# Fitting a Minibinder to a Hydrophobic Patch Edged by Arginines

A hydrophobic surface bordered by charged side chains poses two chemical problems at once. A partner must cover the nonpolar atoms closely enough to exclude water, and it must either leave the neighboring polar groups solvated or give them new hydrogen bonds. The target here, a bacterial ribbon-helix-helix domain-containing protein, presents such a site: a helical patch of aliphatic and aromatic residues, flanked by arginines and a polar loop.

Target sequence: MDGLDEARDGGRSTLVSRNITVLGRRTSVRLEPEMWGALRDIAKRERCRIHDVCSLIQLRKNPNTSLTAAIRVFLMLYYRAATTEQGHVRAGHGDFNTMMTRAQATPDALHMRKRGRNGMNGGATHMSSIKPAQTPSFHSMQGL

The starting design is a 64-residue minibinder that meets this site with two helices and the loop between them.

Starting sequence: MFKSKKEKEREKLEKKLMKGAYQDFMAFAKMVGMPEEEAKELFEEHKEELKEMYLKEYGKELEQ

Predicted complex (target, then binder):
């Protein structure tokens, strides 16, 4: 249900709605196309799915805050922690297990598949296809 | 001059959302490998922008 008809000057952004599985539940999330692109790039770098990233965000966000707002904050912080390819490496980006450990989360808490995930699909994600980081800015998160 | 009941409720909501925003910010900063002190400085730098964003998204969820 898209209760927001943004056919006008709403800050140039037409929100794109996608159904993703967040902590085992199908969840509708609306974000600008560039935010979806950033999530896709992060998932590729971390060798996980967008669903996994969003589940970790949902698990660790304050229960009284919006998931969409939390996603926007996460995106900004991810790229701010690493402004170059070497910055991503120094921040420990590229392994979702590391991100989960920092968040004190486990695959069970995220409803991840255990056996299919156990380190056997290392050939499907190519880090060489990941472009240098582009930092989303807060101007795309607010309309003034 | 005393605050109205409506003004008190709005301020309470804003405080609750900003407490949650700070908690989100610090949790995600840790998650992505940003040092804690850098995260605190960045939060204060963007505090008003974050408030506006969280209030806007809160309002959108109420409209569902």
């Amino acid at each position: 249900m898209d209760g927001l008809d943004e056919a006008r000057d709403g800050g140039r952004s037409t929100l794109v709605s996608r159904n993703i599985t967040v902590l085992g539940r199908r969840t509708s999330v609306r974000l600008e196309p560039e935010m979806w692109g950033a999530l896709r790039d992060i998932a590729k770098r971390e060798r996980c799915r967008i669903h996994d990233v969003c589940s970790l965000i949902q698990l660790r966000k304050n229960p009284n805050t919006s998931l969409t707002a939390a996603i926007r904050v996460f995106l900004m912080l991810y790229y701010r922690a690493a402004t170059t390819e070497q910055g991503h490496v120094r921040a420990g980006h590229g392994d979702f297990n590391t991100m989960m450990t920092r968040a004190q989360a486990t695959p069970d808490a995220l409803h991840m598949r255990k056996r299919g995930r156990n380190g056997m699909n290392g050939g499907a994600t190519h880090m060489s296809s990941i472009k240098p980081a582009q930092t989303p800015s807060f101007h795309s998160m607010q309309g003034l | 001059m005393f605050k109205s009941k409506k003004e008190k409720e709005r301020e309470k909501l804003e405080k609750k959302l900003m407490k949650g925003a700070y908690q989100d910010f610090m949790a995600f900063a840790k998650m992505v490998g940003m040092p804690e002190e850098e995260a605190k400085e960045l939060f204060e730098e963007h505090k008003e922008e974050l408030k506006e964003m969280y209030l806007k998204e809160y309002g959108k969820e109420l409209e569902q």

In each round, a script makes one or more changes to the best design so far. All complexes described here are computed models, and the binding outcomes are predictions drawn from them, not measurements.

## The binder's first helix

Round 1 makes the change Lys8→Arg, and the resulting binder is predicted to roughly match the starting design. Position 8 lies early in the first helix, where neither side chain keeps a steady contact with the target. The exchange preserves a positive charge away from the interface, and it is not retained.

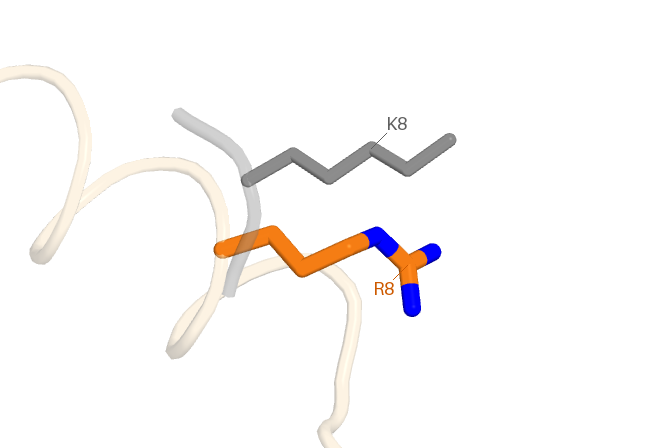
Lys8→Arg on the binder, with the old side chain gray and the new one orange; target residues, blue in close-ups, are here too distant to be drawn. Throughout, dashed lines are the polar contacts of just the one model drawn; the text counts only contacts that most of the models share.

If the binder is given Met31→Ile + His46→Thr, as in round 2, it will likely bind the target worse. Met31 reaches from the first helix to the target's Leu56, Arg60, Phe74, Met99 and Ala103. Isoleucine loses Leu56 and Phe74, although its backbone gains a hydrogen bond to target Arg102. On the second helix, threonine gives up the faint contacts of His46 with target Arg80 and Phe138. The shorter reach of branched isoleucine is a plausible cause, but the two effects cannot be separated, and both changes are dropped.

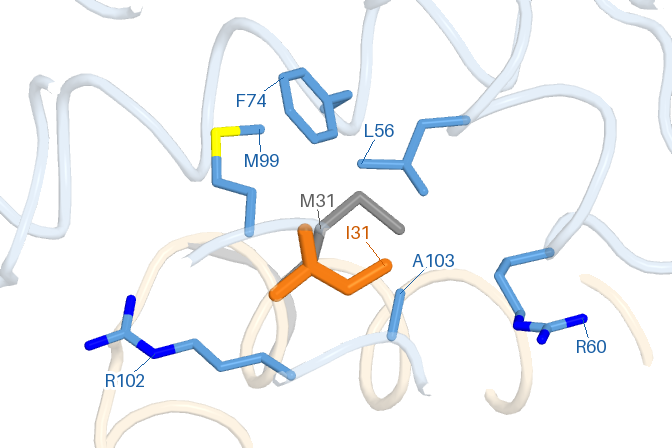
Met31→Ile, with target residues Leu56, Arg60, Phe74, Met99, Arg102 and Ala103.

## The second helix and the connecting loop

According to the structural model, Glu57→Tyr in round 3 leaves binding essentially unaffected. Glu57, on the binder's second helix, rests against target Thr68 and Ala69 and forms a salt bridge with Arg72. Tyrosine keeps these neighbors, lying against the arginine and hydrogen bonding to it, and the backbone of binder Met31 gains a hydrogen bond to target Arg102. A neutral residue can apparently stand in for the charged one. With no clear gain, glutamate stays.

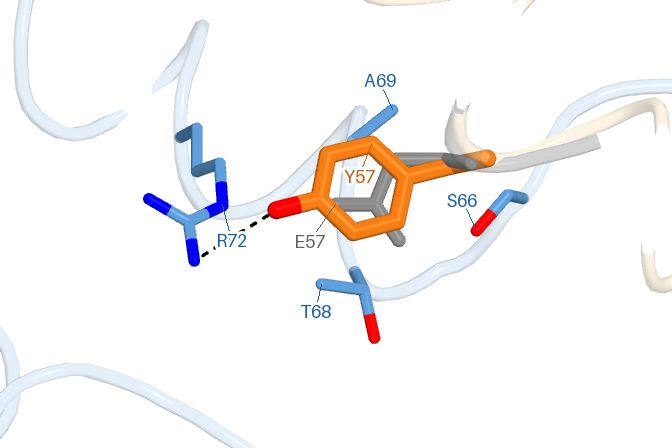
Glu57→Tyr, with target residues Ser66, Thr68, Ala69 and Arg72.

The takeaway for Met34→Phe + Tyr54→Arg in round 4 is that predicted binding deteriorates sharply. In the starting design, the loop residue Met34 lies against target Leu77, Arg80 and Ala81, while Tyr54 on the second helix covers target Thr65, Ala69 and Val73. The variant cannot be placed reliably on the target, so its contacts are unknown. A rigid ring may fit poorly at the loop, or a charge may be unwelcome over alanine and valine. Neither change can be blamed alone, and neither is kept.

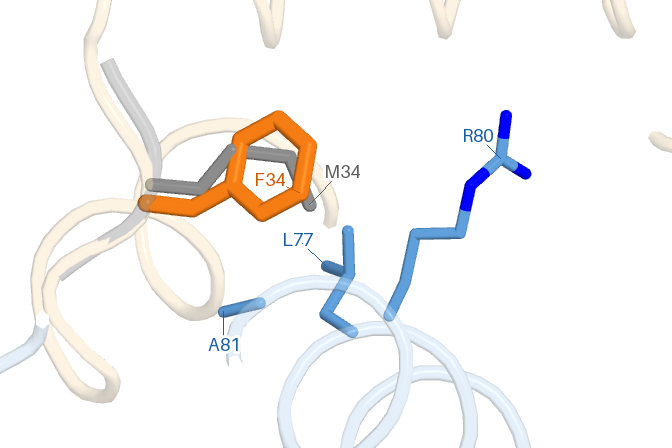
Met34→Phe, with target residues Leu77, Arg80 and Ala81.

As a result of Glu52→Leu in round 5, computed affinity is neither appreciably gained nor lost. Binder Glu52 only grazes the target's terminal Leu144, and leucine finds no lasting partner. Extra hydrophobic surface seems to offer little where it has nothing to cover, and the starting design stands.

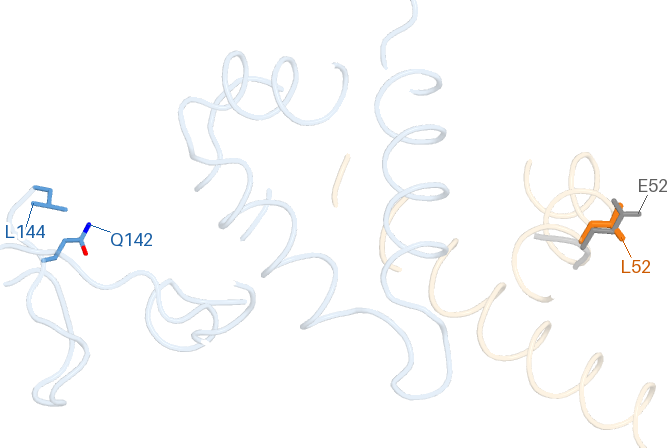
Glu52→Leu, with target residues Gln142 and Leu144.

In round 6, the binder with Glu57→Asn is predicted to fall far short of the best design so far. Asparagine touches target Ala69 but loses Thr68 and the salt bridge to Arg72. Binder Lys16 and Glu61 also leave target Asn64 and Ser66, respectively. Since neutral tyrosine is tolerated here, the likely problem is the failure to engage the arginine, more than the loss of charge as such. The change is discarded.

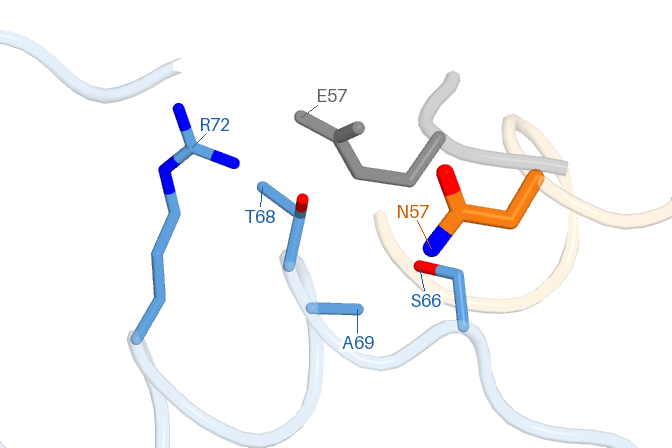
Glu57→Asn, with target residues Ser66, Thr68, Ala69 and Arg72.

Given Leu42→Lys + His46→Tyr in round 7, the binder is expected to hold the target less well. Leu42 lies against target Arg80, whereas lysine makes no steady contact, perhaps because the two positive charges repel. The new tyrosine reaches target Met76, but elsewhere binder Lys16, Tyr54 and Glu61 lose their respective contacts with target Asn64, Ala69 and Ser66. Either change could drive this rearrangement, and the pair is set aside.

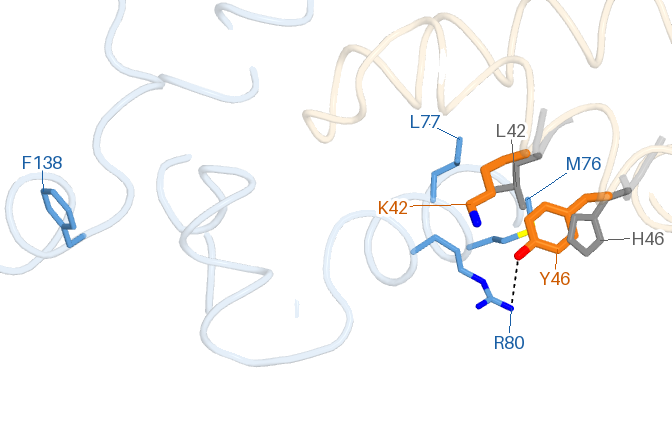
Leu42→Lys + His46→Tyr, with target residues Met76, Leu77, Arg80 and Phe138.

According to the model, Lys8→Arg + Leu55→Val in round 8 increases binding to the target. Neither position touches the target steadily, before or after, so their contacts do not explain the gain. Lys8→Arg alone makes little difference in round 1, which points to Val55 on the second helix or to the combination. Both changes are carried forward in the new best design so far.

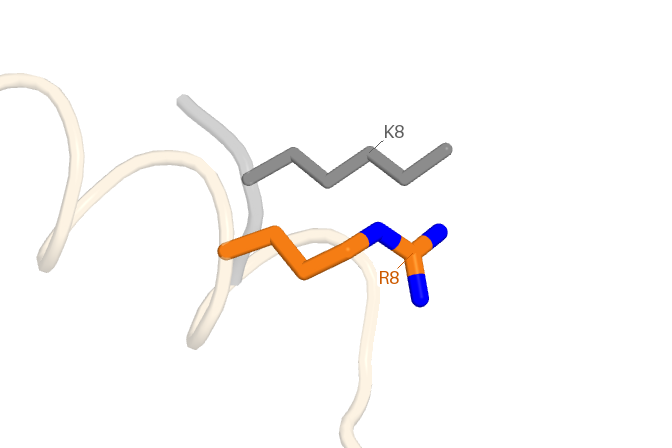
Lys8→Arg on the binder, with no target residue near enough to be drawn.

## The hydrophobic patch and its flanks

For Val32→Ala in round 9, the prediction is that binding deteriorates greatly. Val32, at the end of the binder's first helix, nestles against target Phe74, Leu77 and Tyr78, and its backbone hydrogen bonds to target His93. Alanine keeps that bond but no longer reaches Phe74. Among other shifts, neighboring Met31 loses target Arg60. Removing two methyl groups probably leaves the patch incompletely covered, and valine is retained.

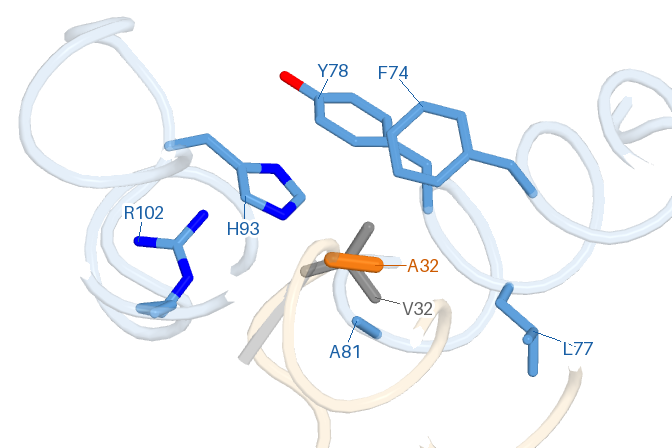
Val32→Ala, with target residues including Phe74, Leu77, Tyr78 and His93.

As a result of Met34→Arg in round 10, much of the predicted affinity is lost. Arginine keeps target Ala81 but gives up Leu77 and Arg80. A salt bridge appears between binder Glu45 and target Arg80, without making up the difference. The result suggests that this spot suits a nonpolar chain better than a positive charge placed beside another. Met34 stays.

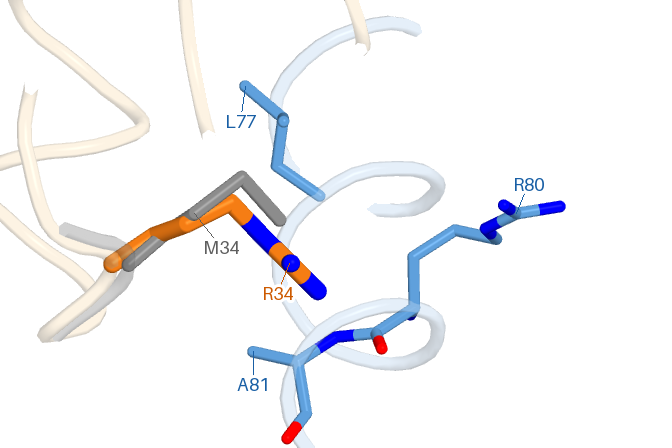
Met34→Arg, with target residues Leu77, Arg80 and Ala81.

In round 11, the modeled binder with Glu57→Pro underperforms the best design so far by a wide margin. Proline keeps none of the glutamate's contacts, and binder Glu61 loses both its packing and a hydrogen bond with target Ser66. Proline also lacks the amide hydrogen that a helix relies on, so it may distort this stretch of backbone. It is rejected.

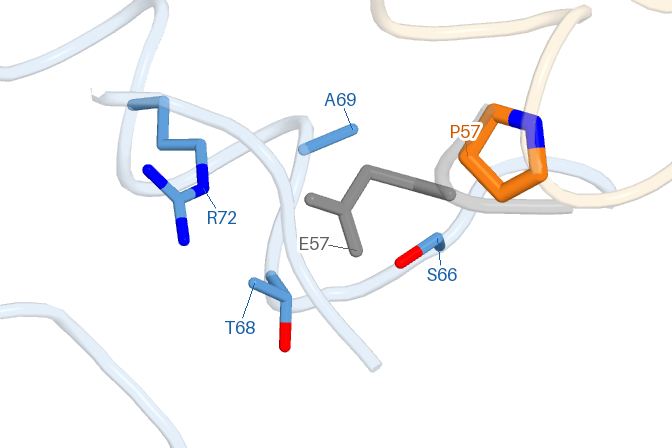
Glu57→Pro, with target residues Ser66, Thr68, Ala69 and Arg72.

If the binder receives Ala21→Asn + Glu52→Ala, as in round 12, it is expected to bind far worse. Position 21, on the first helix, only brushes target Thr65 with either side chain, and position 52 has no steady contact in either form. Yet binder Asp24 and Tyr54 both stop packing against Thr65, and Lys16 leaves target Asn64. The larger asparagine may disturb the fit around the threonine, though a contribution from Ala52 cannot be excluded. Neither is adopted.

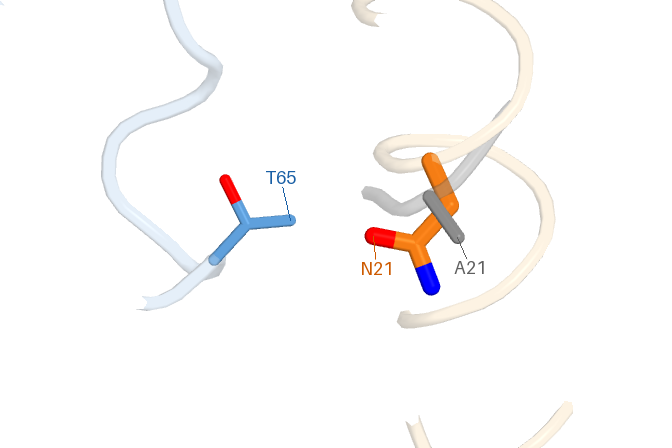
Ala21→Asn, with target residue Thr65.

The structural model indicates that Val32→Gly + Leu42→Met in round 13 greatly decreases binding. Glycine preserves the backbone hydrogen bond to target His93 but has no side chain to offer Phe74, Leu77 or Tyr78. Methionine at 42 still meets target Arg80. The result with alanine in round 9 makes position 32 the likelier cause, although Leu42→Met is not tested alone. Both changes are dropped.

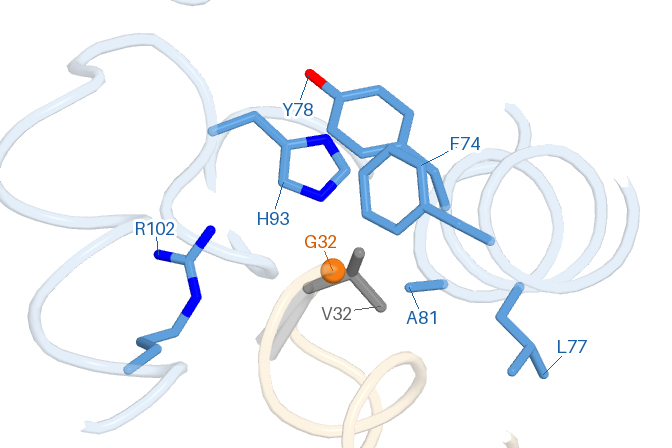
Val32→Gly, with target residues including Phe74, Leu77, Tyr78 and His93.

## The polar rim

The takeaway for Glu38→Leu in round 14 is that modeled binding weakens. Glu38, early in the binder's second helix, makes only glancing contact with target Arg80, and leucine makes none that persists. So small a difference in contact explains little. Charges attract over a distance, however, and the glutamate may complement the arginine without forming a salt bridge. It remains in place.

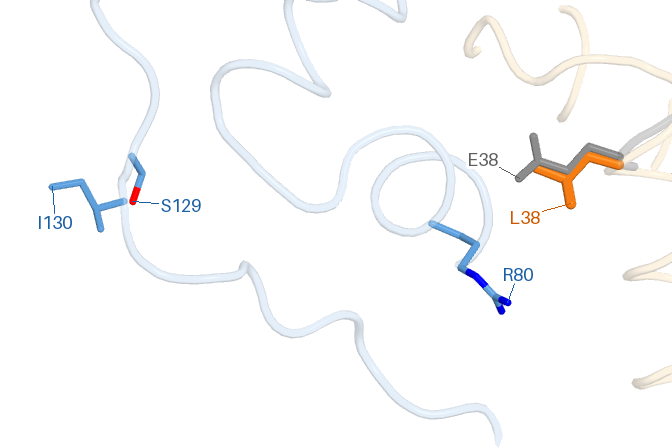
Glu38→Leu, with target residues Arg80, Ser129 and Ile130.

With Glu57→Gln in round 15, computed affinity falls steeply. Glutamine is nearly the same size as glutamate, yet it leaves target Thr68, Ala69 and Arg72 and merely skims Ser66. Binder Glu61 loses its own hold on that serine. Length alone therefore seems insufficient: what glutamate and tyrosine share is a direct polar interaction with Arg72, along with packing on Thr68 and Ala69. Glutamate is kept.

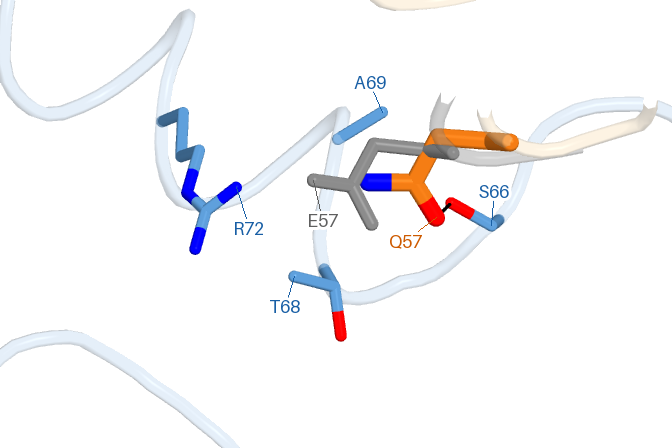
Glu57→Gln, with target residues Ser66, Thr68, Ala69 and Arg72.

In round 16, the binder with Lys16→Arg is predicted to underperform the best design so far. Lys16, on the first helix, lies against Asn64 in the target's polar loop. Arginine does not hold that contact, and binder Glu61 again separates from target Ser66. Because the charge is unchanged, the shape of the broad guanidinium group may be responsible. The change is not taken up.

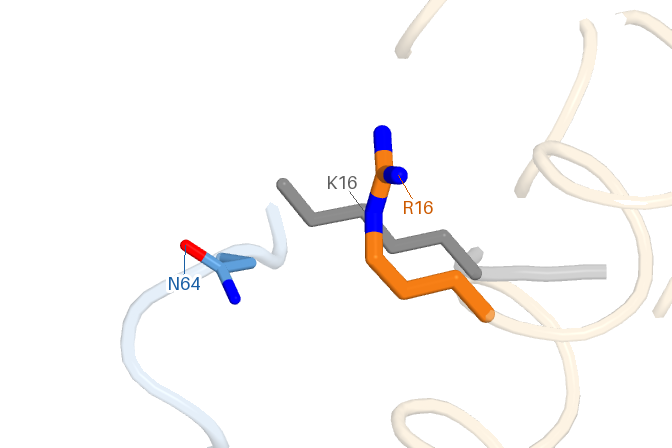
Lys16→Arg, with target residue Asn64.

Given Gln23→Asn in round 17, the binder is expected to bind the target worse. Gln23 extends from the first helix to hydrogen bond with target Asn62. Asparagine carries the same amide on a chain one methylene shorter, and the bond gives way to a marginal contact. The amide probably falls short of its partner, and glutamine stays.

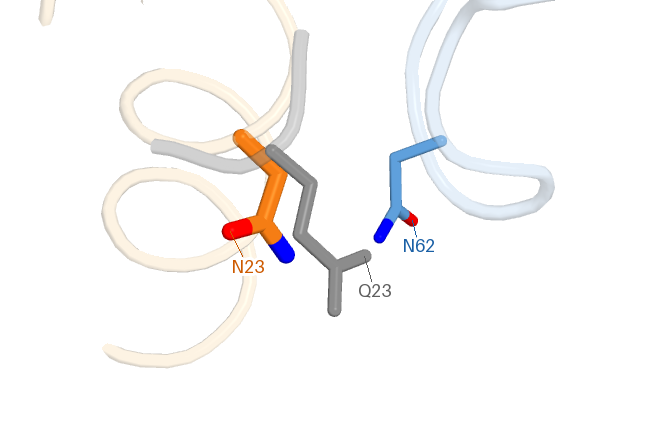
Gln23→Asn, with target residue Asn62.

According to the model, Gln23→His in round 18 leaves binding about where it is. Histidine settles against target Lys61 and Asn62 and hydrogen bonds to the backbone of Asn62. Read alongside round 17, this suggests that a hydrogen bond to the loop matters more than which side chain supplies it. The best design so far keeps Gln23.

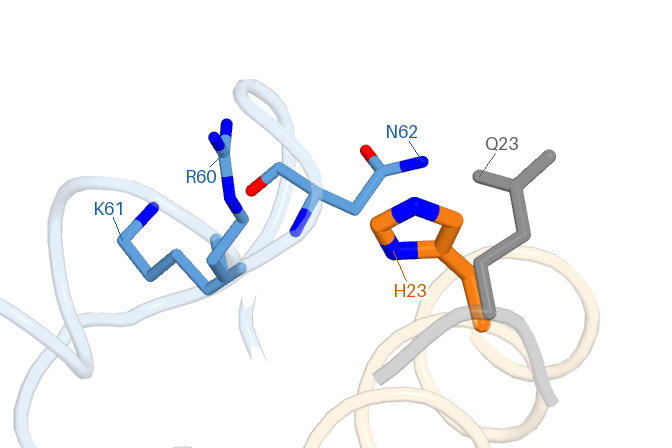
Gln23→His, with target residues Arg60, Lys61 and Asn62.

## The center of the interface

For Phe28→Met in round 19, the takeaway is that predicted binding improves. Phe28, on the binder's first helix, sits among target Ile57, Arg60, Lys61, Ala70, Val73 and Phe74. Methionine gives up Lys61 and Ala70 and keeps the rest. Meanwhile, binder Ala27 gains contact with target Arg60, and binder Met31 with target Ile57. A slimmer, flexible side chain may let the surrounding helix settle more closely while still covering the nonpolar surface. The change is kept.

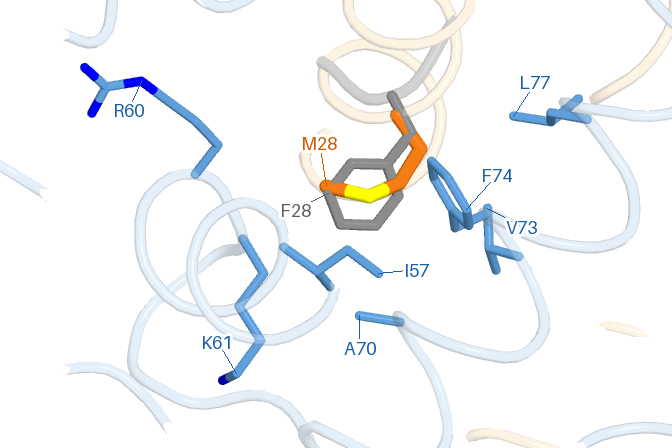
Phe28→Met, with target residues Ile57, Arg60, Lys61, Ala70, Val73, Phe74 and Leu77.

## The interface as a whole

The best design overall carries Lys8→Arg + Phe28→Met + Leu55→Val. It is predicted to bind far better than the starting design, and its interface is modeled with confidence.

Final sequence: MFKSKKEREREKLEKKLMKGAYQDFMAMAKMVGMPEEEAKELFEEHKEELKEMYVKEYGKELEQ

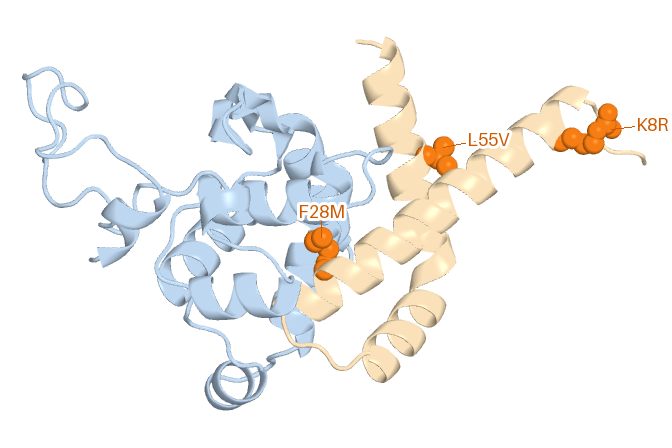
The final complex, with the target pale blue, the binder pale orange and the side chains that differ from the start shown as orange spheres.

The predictions favor a nonpolar core built from binder positions 25, 28, 31, 32 and 34. Methionine is preferred to phenylalanine at 28, even though it touches less of the target itself. Position 32 calls for enough bulk to reach target Phe74, as valine has, and 34 is better served by methionine than by arginine. Met31 and the flanking Leu42 and Tyr54 are reasonable to preserve, although they are changed only in pairs. Phe25, which covers target Val73, Met76 and Leu77, is untested.

Around that core, the models favor side chains that engage specific polar partners. Glutamate or tyrosine at binder position 57 serves target Arg72, glutamine or histidine at 23 serves target Asn62, and lysine at 16 meets target Asn64. Glutamate is preferred to leucine at 38, near target Arg80. Binder Asp24, never varied, hydrogen bonds to target Asn62 and Thr65. Away from the interface, Arg8 and Val55 are favored together, for reasons the contacts do not reveal.

The predictions argue against shrinking position 32, placing a positive charge beside target Arg80, and putting asparagine, glutamine or proline at 57. They also counsel care with seemingly conservative exchanges at the rim, such as Lys16→Arg and Gln23→Asn. At this site, keeping the interaction appears to matter more than keeping a similar side chain.